Our target is a DUF192 domain-containing protein from Rhodobacterales: MSLKGDWGQADFSVEIADEPDERSLGLMNRPEMPQQAGMLFIYERPQSVSFWMRNTLIPLDMIFIDEDGQVQKVHENAVPLDETPIFGGADILAVLEINGGLASKLGIAEGTLVRHQDLPQDSAAWACE

And here is the nanobody we start from: QVQLQESGGGLVQAGGSLRLSCTTSGFTFSDYIISWFRQAPGEEREFVGAIRSRDGSTDYADSVKGRFTISRDNAKNTFYLQMNSLKTEDTAVYYCARANSLNSRPLHLVWGQGTQVTVSS

Co-folded model of the target and the binder:
Amino acid sequence: MSLKGDWGQADFSVEIADEPDERSLGLMNRPEMPQQAGMLFIYERPQSVSFWMRNTLIPLDMIFIDEDGQVQKVHENAVPLDETPIFGGADILAVLEINGGLASKLGIAEGTLVRHQDLPQDSAAWACE
Amino acid sequence: QVQLQESGGGLVQAGGSLRLSCTTSGFTFSDYIISWFRQAPGEEREFVGAIRSRDGSTDYADSVKGRFTISRDNAKNTFYLQMNSLKTEDTAVYYCARANSLNSRPLHLVWGQGTQVTVSS
Repeated sequence: MSLKGDWGQADFSVEIADEPDERSLGLMNRPEMPQQAGMLFIYERPQSVSFWMRNTLIPLDMIFIDEDGQVQKVHENAVPLDETPIFGGADILAVLEINGGLASKLGIAEGTLVRHQDLPQDSAAWACE
Repeated sequence: QVQLQESGGGLVQAGGSLRLSCTTSGFTFSDYIISWFRQAPGEEREFVGAIRSRDGSTDYADSVKGRFTISRDNAKNTFYLQMNSLKTEDTAVYYCARANSLNSRPLHLVWGQGTQVTVSS
């Protein structure tokens, strides 16, 4: 999975959560995650998306992505085990979770373009080809 | 089907108080979260506070801690947002929302229609 913007480009090795059971589990109960790893949650269609950190042991950055592959919101450093709801947006197709603090270090922000083969290619701002 | 209805919004002077109500119906879950969010014109919807039905525990955004209190009346299926020491920046449409699936990382929030709160100087 690749991300690019005015800040440069970064690549992550992602697990895919595109089935309801996979999305529900997410990164729960993981004691660690490699720095270049992440999880890409993919929904069947754009929708309102919210997350929380229930049973989640590591800090995460949550990157909310629309159907065009554009980052709409970055929620940095979600706190482990925090059950406060996080509202990601109304028209979200995918969510990338990476280790907390990486988005700030890399400069990942709203308007960042993302590329992955499992995202819609016809409407993509940055298609795989 | 689960329905949420906010009420109690209105116009209030800065420094004043207002209590919002969120009445819930049409569900049988014993473990759920009721959350309050707010949205000012041109801004993103932001978290205000939440209450867990199971144990009544609450959490609040830093911007409202010490001024806002969430409570419930179990007999009436009603949740309250008590807003004290109101400031002009508290002006927004206030929404209550309920989370349905507490065993998953994504939360599905069912939203009310919202109630306007206007704080004048």

The site centres on a target strand carrying S50 and F51, followed by W52. The binder's CDR3 lies along it and reaches toward target S24, M28 and E97. CDR2 faces the target's acidic D82 and E83, while the framework covers target T84 and F87.

Every structure here is computed, and every effect on binding is a judgement from a predicted interface, not a measurement. Numbering runs sequentially along each chain, with no antibody scheme. Each design makes replacements in the best binder so far, the incumbent.

We begin with D59K in CDR2, where the aspartate hydrogen-bonds to target T84 and sits near target D82. On this prediction, D59K would make binding much stronger. The lysine rests against T84 and forms a salt bridge with D82, so repulsion has probably become attraction. We carry it forward.

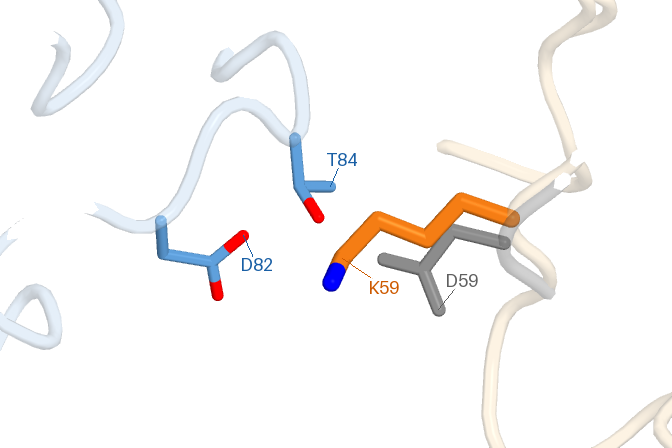
Here is D59K, with the old side chain gray, the new one orange, and target D82 and T84 blue. Dashes in these pictures mark polar contacts in a single prediction; the discussion ignores those that don't recur across predictions.

Now take N103Y and S104H in CDR3. The asparagine grazes target S24, M28 and R54; the serine touches target S24 and has a backbone hydrogen bond to W52. Introduce both and you get a decline in predicted binding. The tyrosine leans on target R54, and the histidine adds a hydrogen bond to S24. Those contacts don't explain the loss, though two rings may crowd this loop.

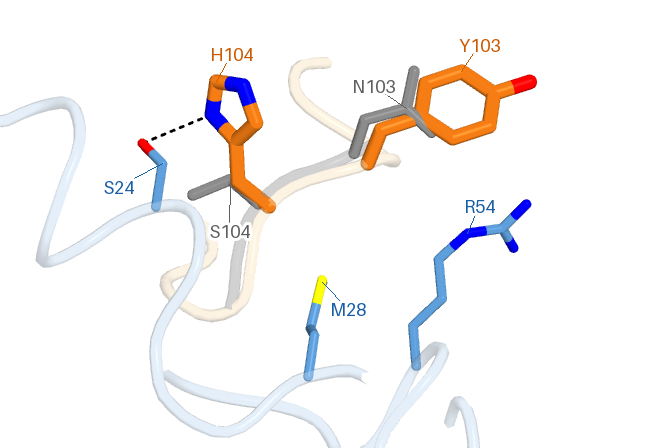
N103Y and S104H appear with target S24, M28 and R54.

Next come R54I in CDR2 and S101D in CDR3, where neither old residue has a steady partner. With this pair, modelled binding improves. Neither new residue finds a steady partner either, though framework F37 now meets target P85. Both replacements lower the binder's net charge, so the effect may be electrostatic and indirect. Both join the incumbent.

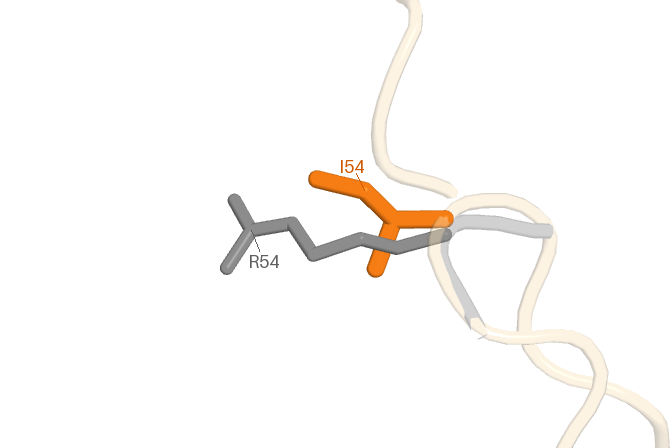
The binder's R54I is shown with no target residue near enough to draw.

Consider P106S with L107F. The proline sits against target R23 and F51; the leucine pairs its backbone with target S50 and touches F51, W52 and P85. With these in place, the binder is predicted to fall far below the incumbent. Those contacts survive and the serine hydrogen-bonds to target Y43, but packing elsewhere on target T84 and P85 is lost. A looser loop or a bulkier ring could be shifting the fit.

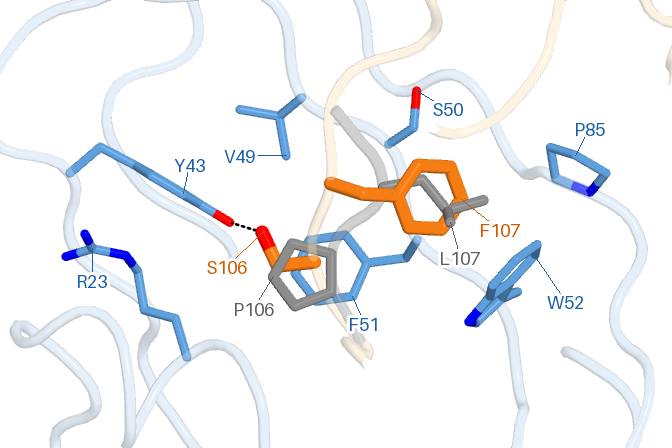
P106S and L107F are drawn among target R23, Y43, S50, F51, W52 and P85.

What about I54R with K59D? The isoleucine has no steady contact, while the lysine bridges to target D82 and touches E83 and T84. On this prediction, the pair would make binding much weaker. The aspartate hydrogen-bonds to T84 but faces D82, and binder R54 comes near the target's own R54. Two like-charge encounters are the likely cost.

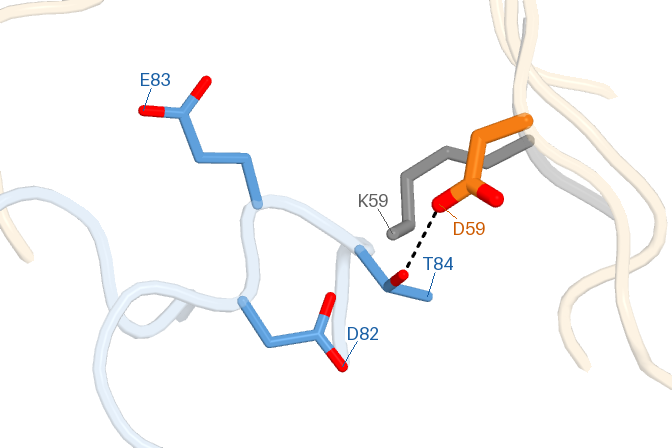
K59D is seen beside target D82, E83 and T84.

Now try K59D alone, replacing that same partner of target D82. What you get is a plain decline in computed binding. The aspartate again lies near D82, which supports the charge argument. The drop is smaller than with I54R included, suggesting that binder position 54 matters too.

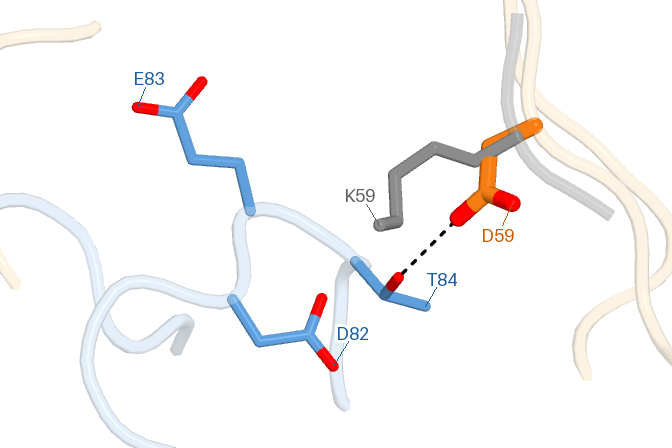
Target D82, E83 and T84 surround the single replacement K59D.

We turn to R105L. This CDR3 arginine pairs its backbone with target S24 and W52, lies against M28 and F51, hydrogen-bonds to T56 and the W52 backbone, and forms a salt bridge with E97. With R105L, predicted binding weakens sharply. No reliable placement of the binder emerges, plausibly because leucine has neither the reach nor the polar tip for that network.

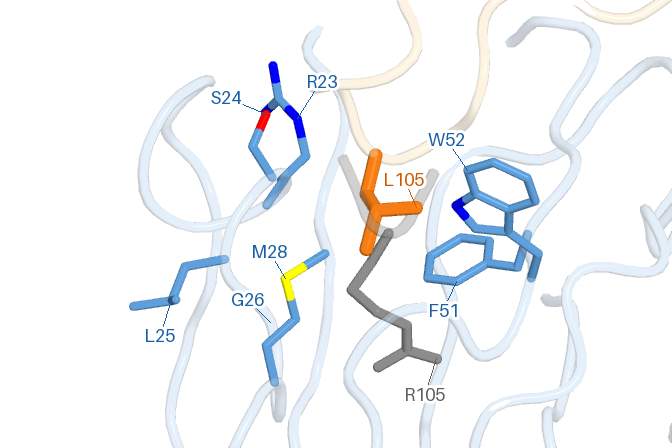
R105L is laid onto the earlier design's pose, near target S24, M28, F51 and W52.

In L102Y, we replace a leucine that rests on target W52 and has a backbone hydrogen bond to target R54. The expected effect is reduced engagement relative to the incumbent. Tyrosine keeps the hydrogen bond but loses the W52 packing, so its rigid ring probably fits less well beside the tryptophan.

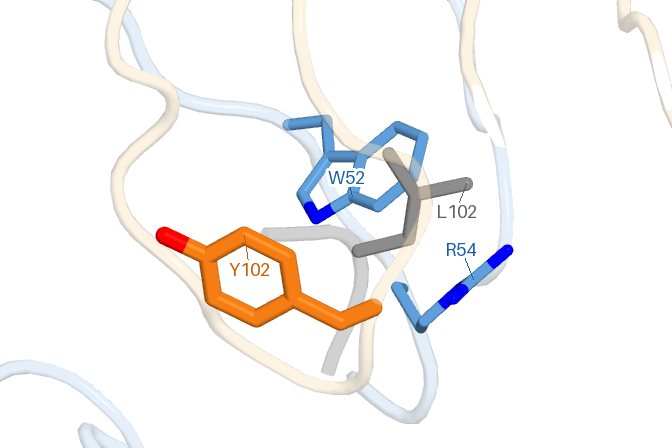
L102Y is pictured with target W52 and R54.

The next design combines I33L in CDR1 with D55S in CDR2. The isoleucine touches target W52, and the aspartate has no lasting contact. With both in place, the binder is predicted to outperform the incumbent. Yet the leucine only brushes target W52 and P85, and the serine holds nothing steadily, so the contacts offer no explanation. We keep both.

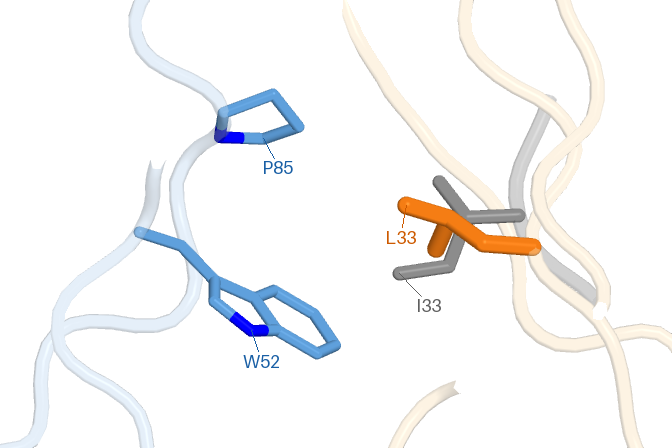
I33L is shown next to target W52 and P85.

R105Y takes us back to the arginine linking target S24, W52, T56 and E97. On this prediction, it would make binding far weaker. The tyrosine settles against target G26, M28, F41 and F51 and hydrogen-bonds to E97, but the salt bridge and the T56 bond are gone. Filling this pocket apparently cannot substitute for matching its polar groups.

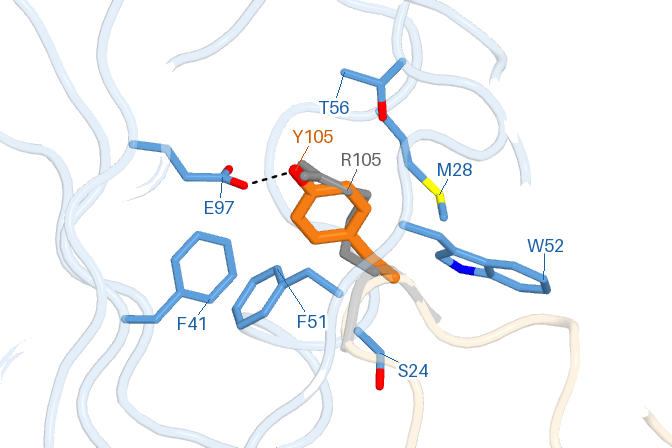
R105Y sits among target S24, M28, F41, F51, W52, T56 and E97.

Now pair L102M with R105K, changing the leucine on target W52 and the arginine on target E97. Introduce these and you get a decline in modelled binding. Methionine preserves the leucine's contacts. Lysine keeps the salt bridge but loses the hydrogen bond to target T56 and the backbone pairing with W52. Charge alone may be insufficient, although we can't separate the two replacements.

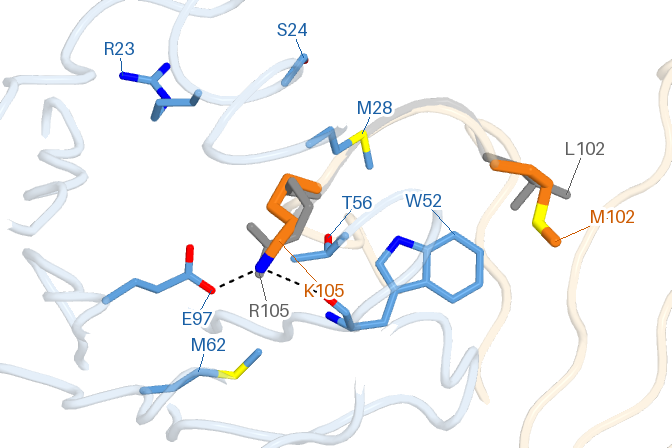
L102M and R105K appear with target residues including S24, M28, W52, T56 and E97.

Then there is R52K with L102Q. Binder R52 bridges to target E83 and lies near target R54; the leucine covers target W52. With these two, predicted binding weakens greatly. Lysine still reaches E83 and glutamine still meets W52, so the contacts leave this unexplained. A shorter cation or a polar group against tryptophan could each contribute.

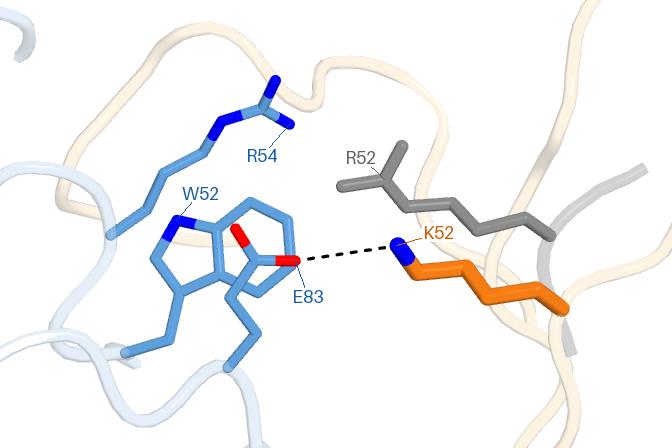
R52K is drawn with target W52, R54 and E83.

Take S104N with L107F. The serine hydrogen-bonds to target S24 and W52, and the leucine nestles among target S50, W52 and P85. Computed engagement is greatly reduced relative to the incumbent. Local contacts persist and the phenylalanine adds target F51, but binder F37 leaves target P85. Both designs containing L107F lose that contact, which casts suspicion on the ring's bulk without isolating it.

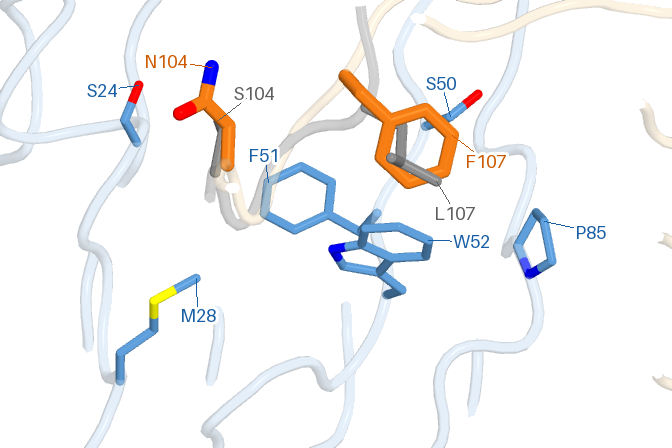
S104N and L107F are seen against target S24, M28, S50, F51, W52 and P85.

Suppose we combine L102Y and R105L, replacing the leucine beside target W52 and the arginine reaching target T56 and E97. With both in place, the binder is expected to trail the incumbent by a wide margin. There is no trustworthy pose to inspect, but each replacement was also unfavorable alone.

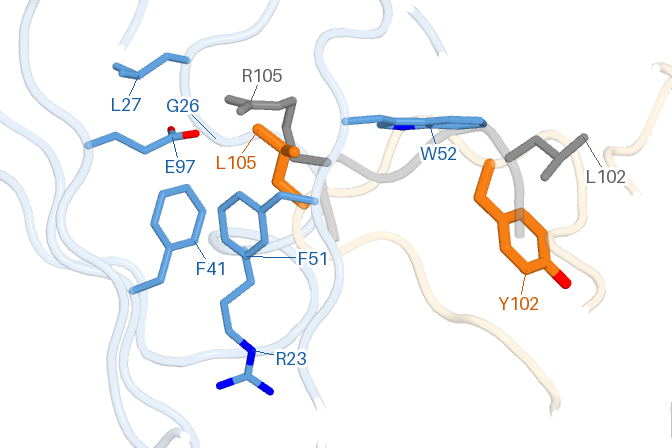
L102Y and R105L are displayed with target residues including F41, F51, W52 and E97.

L102I and L109Q change leucines lying on target W52 and S50, respectively. On this prediction, they would leave binding about the same. Isoleucine retains the old contacts, while glutamine trades packing for a hydrogen bond to S50, perhaps an even exchange. The incumbent stays.

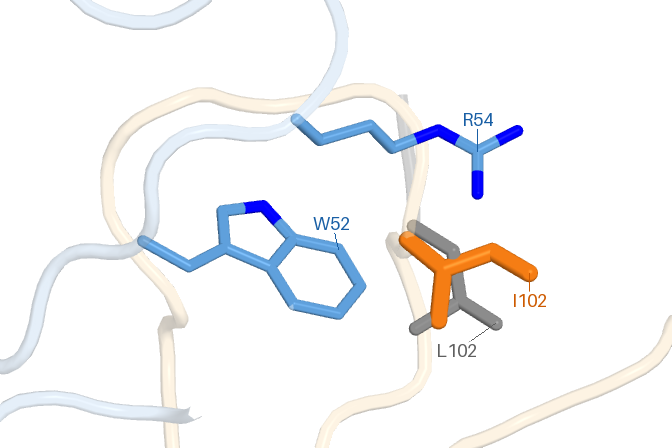
L102I is viewed alongside target W52 and R54.

L107I reshapes the leucine among target S50, W52 and P85. Introduce it and you get no real shift in predicted binding. Isoleucine keeps those contacts, including the backbone pairing, and adds target F51. An aliphatic side chain of the same size seems to serve equally well, and we retain the incumbent.

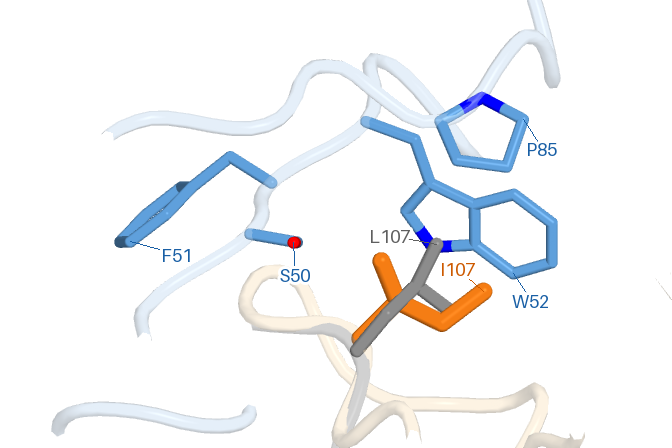
L107I is framed by target S50, F51, W52 and P85.

The best design overall carries I33L, R54I, D55S, D59K and S101D, and is predicted to bind far better than the start: QVQLQESGGGLVQAGGSLRLSCTTSGFTFSDYLISWFRQAPGEEREFVGAIRSISGSTKYADSVKGRFTISRDNAKNTFYLQMNSLKTEDTAVYYCARANDLNSRPLHLVWGQGTQVTVSS

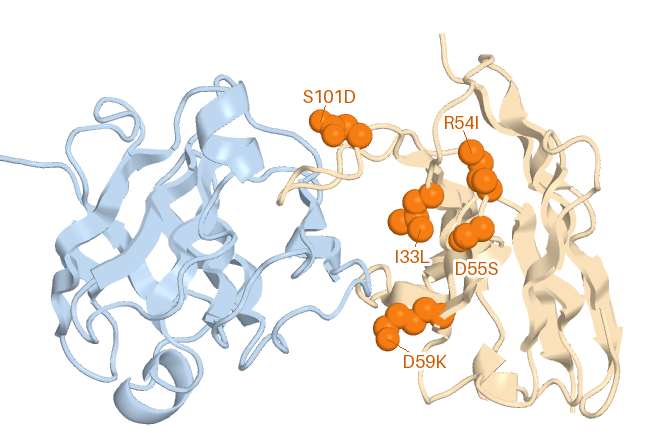
In the whole final complex, the target is pale blue, the binder pale orange, and the side chains changed from the start are orange spheres.

So what does this target want? The predictions favor arginine at binder position 105, engaging target E97, T56 and the W52 backbone, and lysine at 59, opposite target D82. They favor medium-sized aliphatic side chains at 102 and 107, around target W52. The best design also keeps R52 against target E83, S104 and P106 in its CDR3, and framework F37, R45, F47 and W111 over target T84, P85 and F87. Isoleucine is preferred to arginine at binder 54, while L33, S55 and D101 are supported only as members of pairs.

The same predictions argue against an acid at binder position 59, an uncharged residue at 105 and tyrosine at 102. Less certainly, because those replacements never came alone, they also discourage rings at 103, 104 and 107.